Designing a minibinder against a papillomavirus E6 protein

A loop tyrosine is the landmark of this site on Protein E6 from Dyopsipapillomavirus 1, offering a binder both an aromatic ring to lean on and a backbone to hydrogen-bond with. All structures and verdicts on binding here come from computation, not experiment.

The target sequence is: MLSSDINLRHTGHWLLMALPQSLRALQEYLGLENLSDLLCTCMYCGRYLSYADKVLFDHSGLKIFWQDGAFFGSCYCCVRATARVEFMSFFDRVVTVQQAERREGVPFTQIKVRCLGCLRELNHVEKCDVICSDSDCFIVRGSIRTVCVVCRIGL

The starting binder, 68 residues long, is: MEELLKKLSKPGNMLIILILLEILNEMLKKGMSPEAKKIVKKIKKELYKILGKVMKQQFDIPPEEFEQ

The predicted pose of the binder on its target:
């Protein structure tokens, strides 16, 4: 019963398999040779994602929005606009790395920290850079934010 | 009202929500009567319920982070 009940072609197999969550995975799933061939619109503005938008979407670890069998990504401009709106709406105060550690009860490298400018989660190396450079952190929506290298240099 | 919010939550229309939130944030910065401020905050809360669903799916941010 188990394997015969999982028929990808006869039972709406998308309900039985995980939907792709990255644009690269969606590209492979659709059998497209190039990421440039993937036609994806932005969840926010409805415009087609450029090649750069698609690369940044996946690099940022963003997940595809699935609705009624349709898929949507987010262009980099709208992601940054979302980050700006969140900051303006929920910014609480500036804190130091040490204050953030005291607030969270763990070392800074174990805190989930997202970029203030693009909401991408910082990796371990990026968090070490924040510590070494003594960069400011921000409490936004009860969570710790800081500025990633990409946003800091204006890319 | 809820029908309008449902239309705004459709893919491709979410930029309107971001624009409205930006306007409401600027209004709050400029100051206003306590009664007007309460109405603006209520509208912001409803808009953030919509945005929060998208942010949970795209950024994996739990919904409780949007309840302020």
């Amino acid at each position: 019963m188990l394997s015969s009940d999982i028929n990808l072609r006869h039972t709406g197999h998308w309900l039985l398999m995980a939907l792709p969550q990255s644009l690269r995975a969606l590209q492979e799933y659709l059998g497209l040779e190039n990421l440039s061939d993937l036609l994806c619109t932005c969840m926010y503005c409805g415009r087609y994602l450029s090649y750069a938008d698609k690369v940044l979407f996946d690099h940022s670890g963003l997940k595809i929005f699935w609705q009624d069998g349709a898929f949507f990504g987010s262009c980099y401009c709208c992601v940054r606009a979302t980050a700006r709106v969140e900051f303006m709406s929920f910014f609480d105060r500036v804190v130091t790395v040490q204050q953030a550690e005291r607030r969270e009860g763990v070392p800074f490298t174990q805190i989930k920290v997202r970029c203030l400018g693009c909401l991408r989660e910082l990796n371990h190396v990026e968090k070490c850079d924040v510590i070494c450079s003594d960069s400011d952190c921000f409490i936004v929506r009860g969570s710790i934010r800081t500025v990633c290298v990409v946003c800091r240099i204006g890319l | 009202m809820e029908e309008l919010l449902k239309k705004l939550s459709k893919p491709g229309n979410m930029l309107i929500i971001l624009i409205l939130l930006e306007i409401l944030n600027e209004m709050l910065k400029k100051g206003m009567s306590p009664e007007a401020k309460k109405i603006v905050k209520k509208i912001k809360k409803e808009l953030y319920k919509i945005l929060g669903k998208v942010m949970k799916q795209q950024f994996d941010i739990p919904p409780e982070e949007f309840e302020q």

That tyrosine is target Tyr44, and Met14, Leu15 and Leu18 of the binder's second helix gather around it. The same helix continues along target Ala81 to Ser89. From the binder's third helix, Gln57 rests on target Phe65, Gln58 hydrogen-bonds to target Lys63 and Ser74, and Phe59 lies against target Leu62, Val79 and Leu119. This design is the first running best.

Trial 1, Leu21Asn + Asn25Ser, is expected to reduce affinity. In the second helix, Leu21 covers target Val85, while Asn25 touches target Met88 and hydrogen-bonds to target Ser89. The variant cannot be placed reliably, but making one side chain polar and shortening the other plausibly loosens this patch.

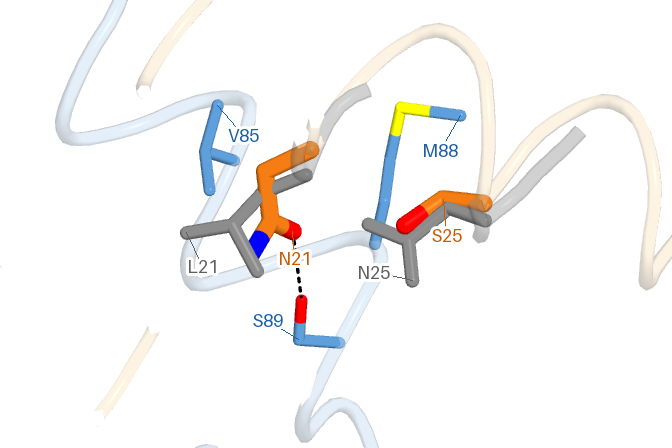
Leu21Asn + Asn25Ser beside target Val85, Met88 and Ser89, with old side chains gray, new ones orange and target residues blue. Each close-up shows one of several predicted models, with close polar atoms joined by dashes; the text follows the consensus of the predictions, so the two can differ.

Trial 2, Leu15Phe + Gln58Arg + Phe66Lys, is predicted to be damaging. Leu15 originally fits against target Tyr44 and Cys45, and Gln58 bonds to target Lys63 and Ser74, whereas Phe66 in the binder's tail only grazes target Phe90. Larger residues may crowd the first two sites, though there is no dependable pose to check.

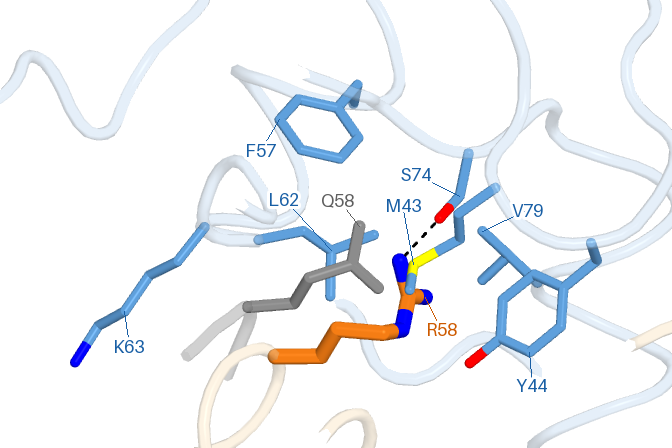
Gln58Arg with target Phe57, Leu62, Lys63 and Ser74.

In trial 3, Leu51Arg + Ile61Val + Glu65Gln is expected to reduce affinity. Of the original residues, only tail residue Ile61 makes a firm contact, with target Arg114; Leu51 in the third helix just brushes target Tyr44. The variant's placement is uncertain, and these sparse contacts do not explain the loss.

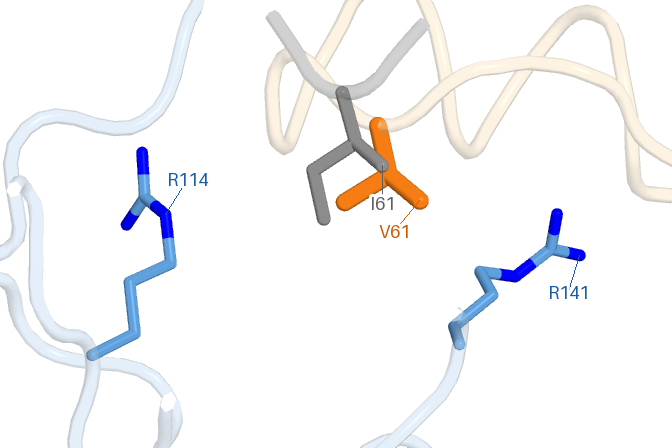
Ile61Val near target Arg114 and Arg141.

Trial 4, Met55Glu + Glu65Asn + Phe66Tyr, is expected to enhance affinity. In the third helix, Met55 lies against target Thr82 and Glu86; the glutamate instead forms a salt bridge with target Arg141, which may outweigh its closeness to the negative target Glu86. Binder Tyr66 settles on target Phe90, which Asn65 skims. Elsewhere, binder Val54 and Gln58 pick up target Phe65 and Phe57 respectively, while Ile61 leaves target Arg114. The credit cannot be divided, and all three mutations enter the running best.

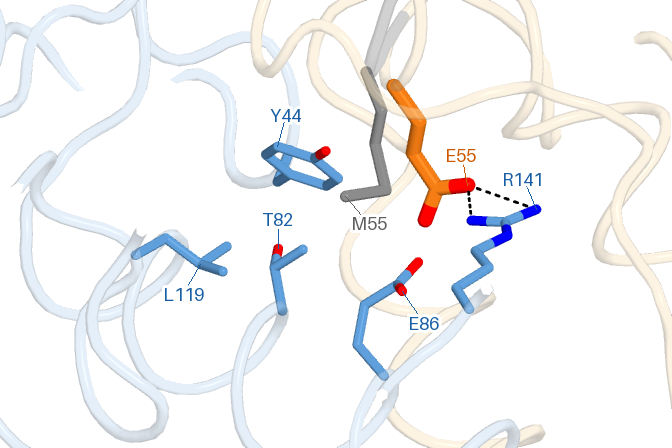
Met55Glu among target Thr82, Glu86 and Arg141.

Leu15Phe + Asp60Trp, trial 5, is predicted to be severely damaging. It enlarges the residue facing target Tyr44 and Cys45 and removes the acid, just past the third helix, that pairs with target Lys112. Either could be costly, and no trustworthy pose emerges.

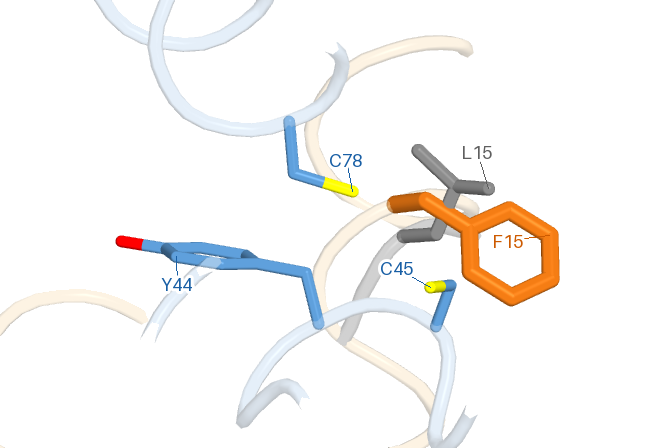
Leu15Phe overlaid on the earlier pose, with target Tyr44, Cys45 and Cys78.

Trial 6, Leu15Asn + Val54Pro, is expected to reduce affinity sharply. Both original residues touch target Tyr44, and Val54 also meets target Met43 and Phe65. The new arrangement is unresolved, but asparagine offers less nonpolar surface and proline probably distorts the third helix.

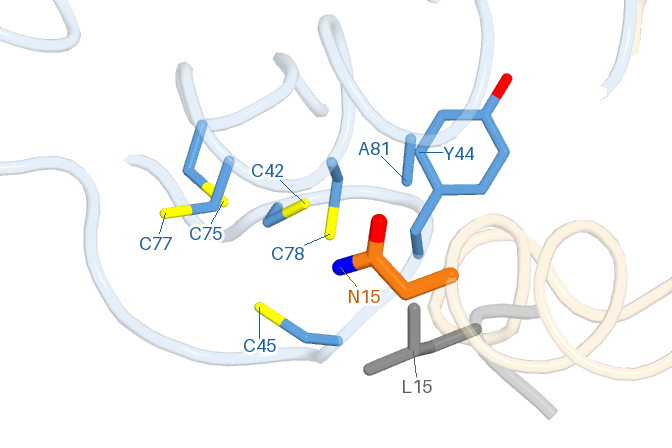
Leu15Asn overlaid on the earlier pose, near target Tyr44, Cys45, Cys78 and Ala81.

In trial 7, Glu55Asp + Gln58Tyr is predicted to be damaging. The aspartate keeps the bridge to target Arg141. The tyrosine finds target Met43, Tyr44, Lys63 and Phe65 and bonds to the backbone of target Gly73, but gives up the glutamine's hydrogen bonds. Packing also thins at binder Leu18, Val54 and Phe59, suggesting that the ring fits at its neighbours' expense.

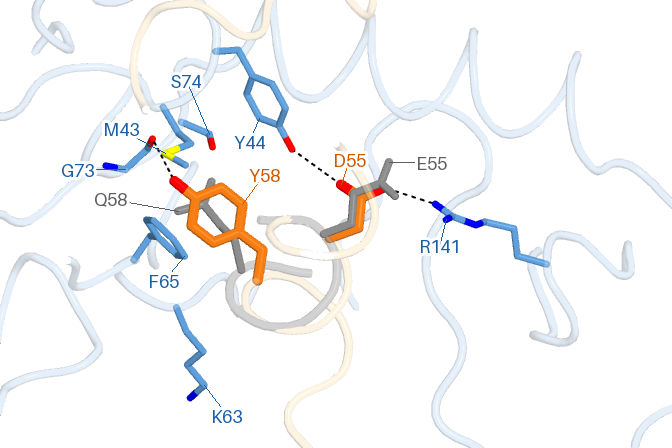
Glu55Asp + Gln58Tyr with target Tyr44, Lys63, Phe65, Gly73 and Arg141.

Trial 8, Asn25His + Phe59Asn, is expected to reduce affinity greatly. Binder Phe59 spans target Tyr44, Leu62, Val79, Thr82 and Leu119, a largely hydrophobic surface that a small amide is unlikely to cover. The histidine may also disturb the contacts with target Met88 and Ser89, and the variant has no reliable placement.

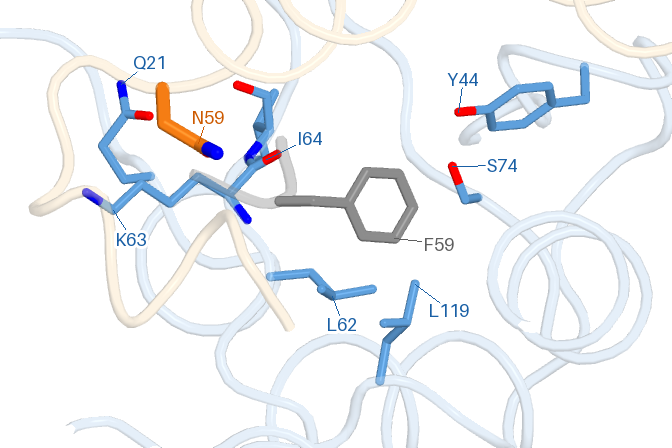
Phe59Asn overlaid on the earlier pose, among target Tyr44, Leu62 and Leu119.

Glu26Lys + Leu51Trp, trial 9, is predicted to be damaging. Where the leucine hardly reaches the target, the tryptophan hydrogen-bonds to target Tyr44 and spreads over it and target Thr82, Val85 and Glu86. However, position 26 in the second helix loosens from target Met88, and binder Gln58 loses target Phe57. The added surface apparently does not compensate.

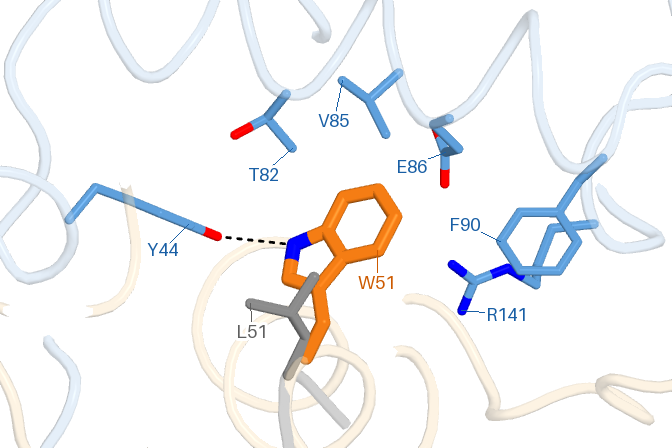
Leu51Trp with target Tyr44, Thr82, Val85 and Glu86.

Trial 10, Pro11Ala + Leu18Met, is expected to reduce affinity. In the loop before the second helix, alanine keeps the proline's contacts with target Met43 and Phe72. Met18 trades target Val85 for Cys78, while binder Leu15 and Glu26 lose their packing against target Tyr44 and Met88 respectively. The more flexible replacements may seat the helix less snugly.

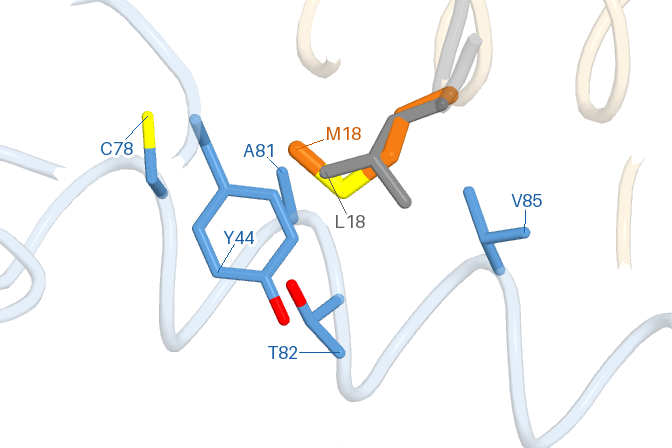
Leu18Met among target Tyr44, Cys78, Ala81, Thr82 and Val85.

In trial 11, Met14Ile + Gln57Val is predicted to be highly damaging. Met14 lies on target Met43 and Tyr44, bonding to the latter's backbone, and Gln57 rests on target Phe65. Both replacements are beta-branched and may sit poorly in helices, a tentative explanation since no pose can be trusted.

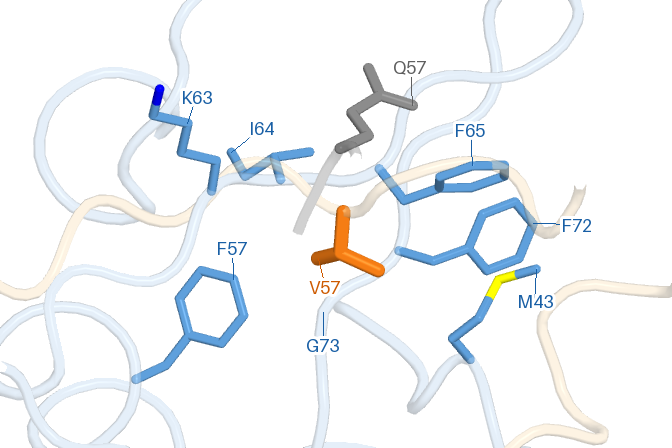
Gln57Val overlaid on the earlier pose, near target Ile64, Phe65 and Phe72.

Trial 12, Glu55Arg + Gln57Asn + Tyr66Phe, is expected to reduce affinity. The charge reversal swaps partners: Arg55 bridges to target Glu86 but sits near the positive target Arg141. Binder residues 57 and 66 keep their aromatic partners, while Leu18 loses target Ala81 and Thr82 and Glu26 loses target Met88. Target Arg141 may be the more useful charge to pair with.

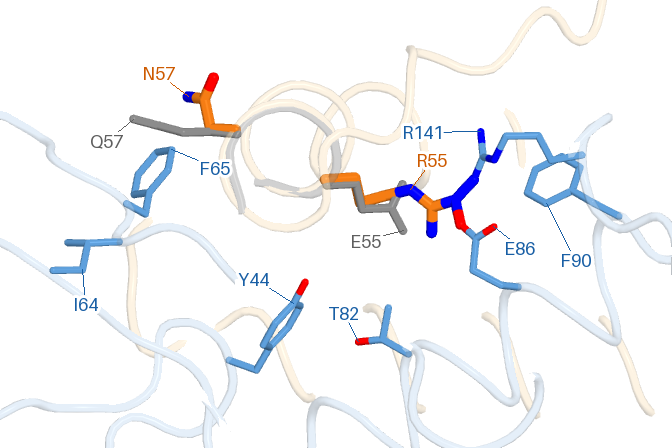
Glu55Arg + Gln57Asn with target Phe65, Glu86 and Arg141.

Glu55Gln + Gln58Gly + Glu67Asp, trial 13, is predicted to be damaging. Gln55 exchanges the bridge to target Arg141 for a hydrogen bond to target Tyr44, Gly58 holds nothing steadily, and the previously free tail position 67 merely grazes target Lys63. The binder shifts and its second helix sheds packing, consistent with losing anchors on the third.

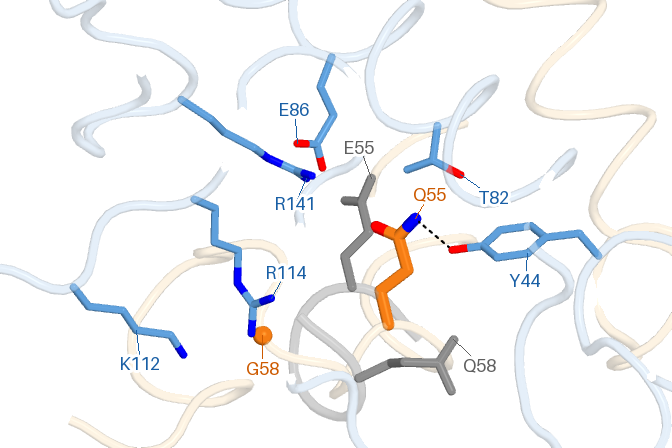
Glu55Gln + Gln58Gly near target Tyr44, Glu86 and Arg141, with the old binder overlaid on the new pose.

Trial 14, Leu15Arg + Gln58Met, is predicted to be advantageous. Met58 forgoes the glutamine's side-chain hydrogen bonds but keeps the backbone bond to target Lys63 and nestles against target Phe57, Gly73 and Ser74. A flexible nonpolar chain may be cheaper to bury here than an amide. Arg15 preserves the leucine's contacts with target Tyr44 and Cys45, despite approaching the positive target Arg84. Both mutations join the running best, with their separate contributions unknown.

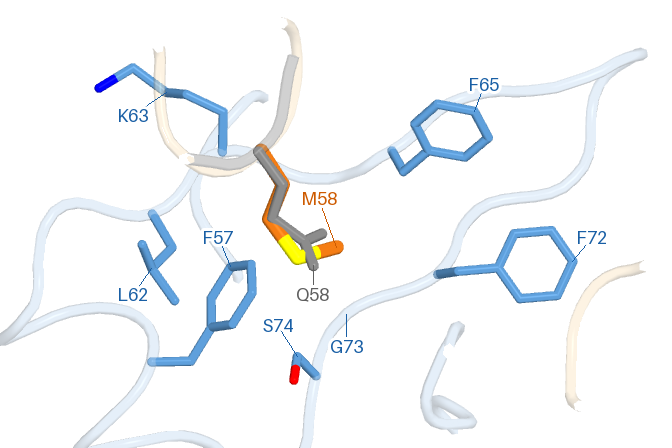
Gln58Met among target Phe57, Lys63, Gly73 and Ser74.

In trial 15, Met14His + Gln57Glu is predicted to be tolerated, with little change. His14 holds target Tyr44 but releases target Met43, and Glu57 stays on target Phe65 without the hydrogen bond to the target Trp66 backbone. Binder Glu55 is no longer close to target Glu86, perhaps offsetting those losses. Neither mutation is kept.

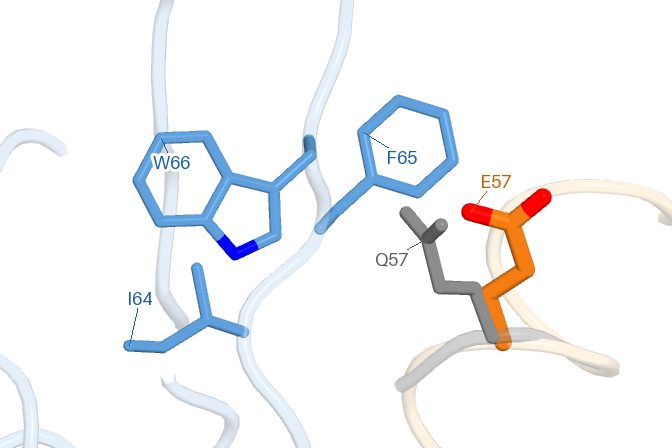
Gln57Glu beside target Ile64, Phe65 and Trp66.

Trial 16, Met14His + Ile61Val, is expected to leave affinity about the same. His14 again keeps only target Tyr44, and Val61 firms up a marginal contact with target Arg141. Binder Phe59 loses target Tyr44 and Val79, while Glu55 clears target Glu86. These effects seem to cancel, and the running best stands.

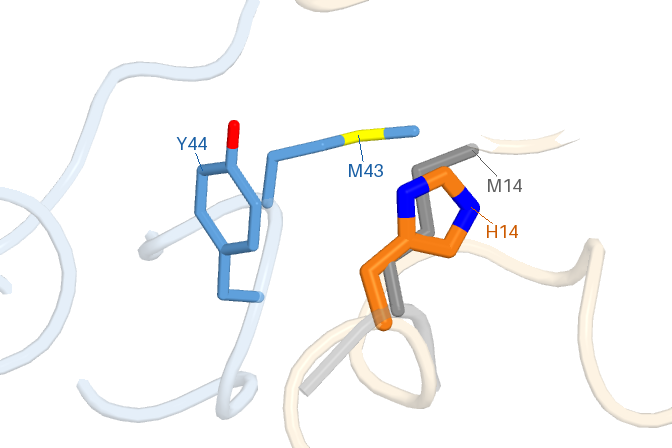
Met14His beside target Met43 and Tyr44.

Arg15Leu + Met58Gln + Tyr66Phe, trial 17, is expected to reduce affinity steeply. Leu15 retains target Tyr44 and Cys45, Gln58 recovers its hydrogen bonds, and binder residue 66 loses a faint touch on target Phe90. Undoing trial 14 thus restores polar contacts without a predicted benefit. The size of the drop hints that the Tyr66 hydroxyl matters too, though its slight contacts do not show why.

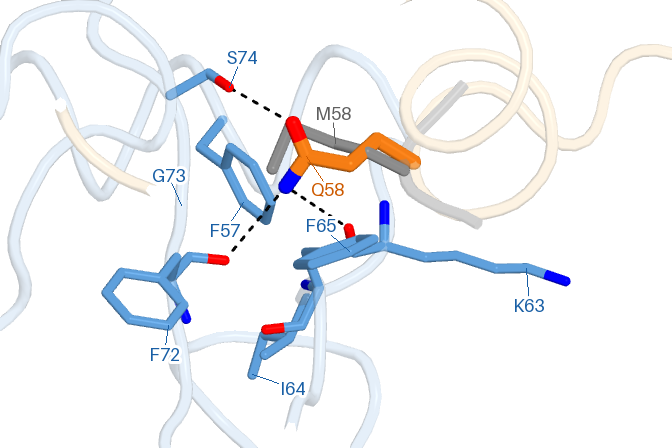
Met58Gln with target Phe57, Lys63, Phe65, Phe72 and Ser74.

Trial 18, Lys7Glu + Lys53Glu, is expected to enhance affinity. Position 7, in the first helix, has no stable target contact before or after. In the third helix, Glu53 lies against target Phe65, which the lysine only brushes, and Glu55 is no longer near target Glu86. Added negative charge may also suit a site bordered by lysines and arginines. Both mutations pass into the running best.

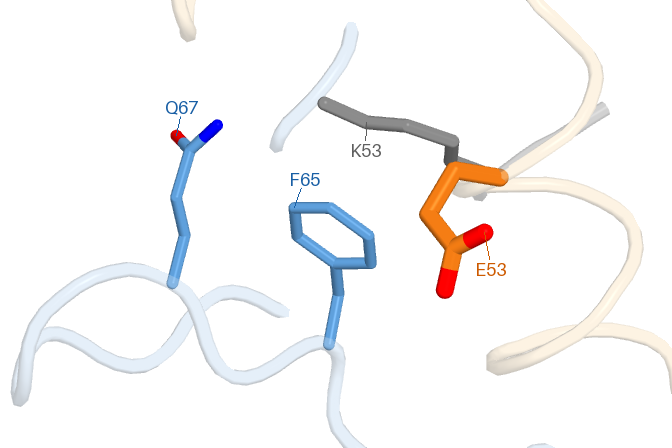
Lys53Glu near target Phe65 and Gln67.

In trial 19, Gln57Glu + Ile61Val is predicted to be tolerated, without gain. The two positions keep target Phe65 and Arg141 respectively, but the bond to the target Trp66 backbone goes. Binder Asp60 adds salt bridges to target Lys63 and Arg114, possibly balancing that loss. The running best is unchanged.

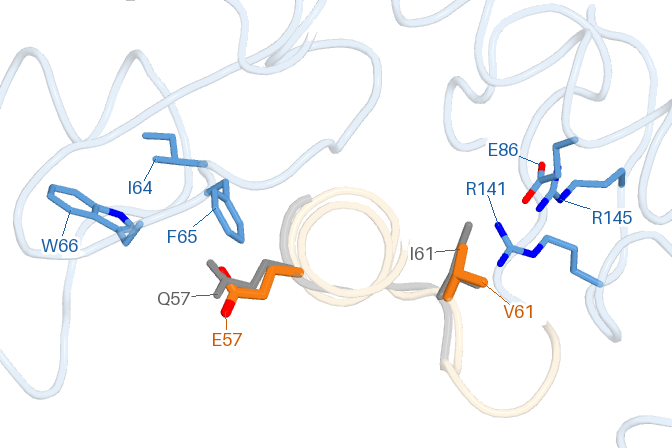
Gln57Glu + Ile61Val with target Phe65, Trp66 and Arg141.

The overall best is the design from trial 18, carrying Lys7Glu + Leu15Arg + Lys53Glu + Met55Glu + Gln58Met + Glu65Asn + Phe66Tyr. Its interface is modelled with confidence, and it is predicted to bind far better than the start.

Its sequence is: MEELLKELSKPGNMRIILILLEILNEMLKKGMSPEAKKIVKKIKKELYKILGEVEKQMFDIPPENYEQ

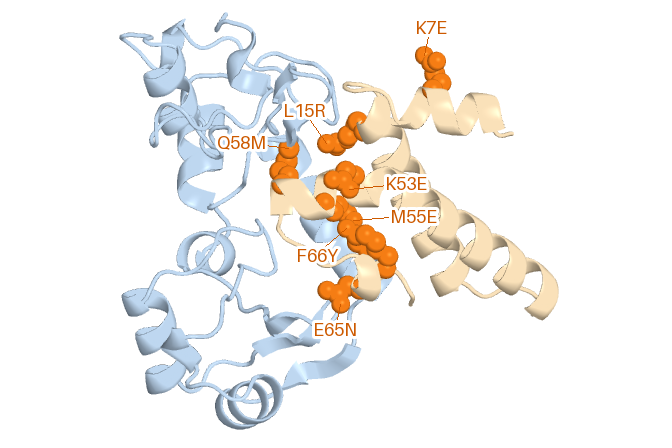
The final complex, with the target pale blue, the binder pale orange and side chains that differ from the start as orange spheres.

The predictions favor a binder that surrounds target Tyr44 with packing from Met14, Arg15, Leu18, Val54 and Phe59, while binder residues 12, 14 and 15 hydrogen-bond to the backbone of that target loop. In the third helix they favor a large hydrophobic residue at 59, an unbranched methionine at 58 that preserves the backbone bond to target Lys63, and glutamate at 55 facing target Arg141, which binder Tyr48, Ile61, Asn65 and Tyr66 also contact. Around this core, binder Leu21 covers target Val85, Asn25 bonds to target Ser89, Glu53 and Gln57 rest on target Phe65, and Glu22 and Asp60 pair with target Arg84 and Lys112 respectively. Histidine at 14, glutamate at 57 and valine at 61 appear acceptable in the binder.

Because the mutations come in groups, the warnings are inferences. The predictions disfavor proline at binder position 54, beta-branched residues at 14 and 57, phenylalanine or asparagine at 15, small polar residues at 21 and 59, arginine or tryptophan at 51, loss of the acids at 55 and 60, and arginine, tyrosine or glycine at 58. They favor preserving the fit of both helices over adding contacts at any one position.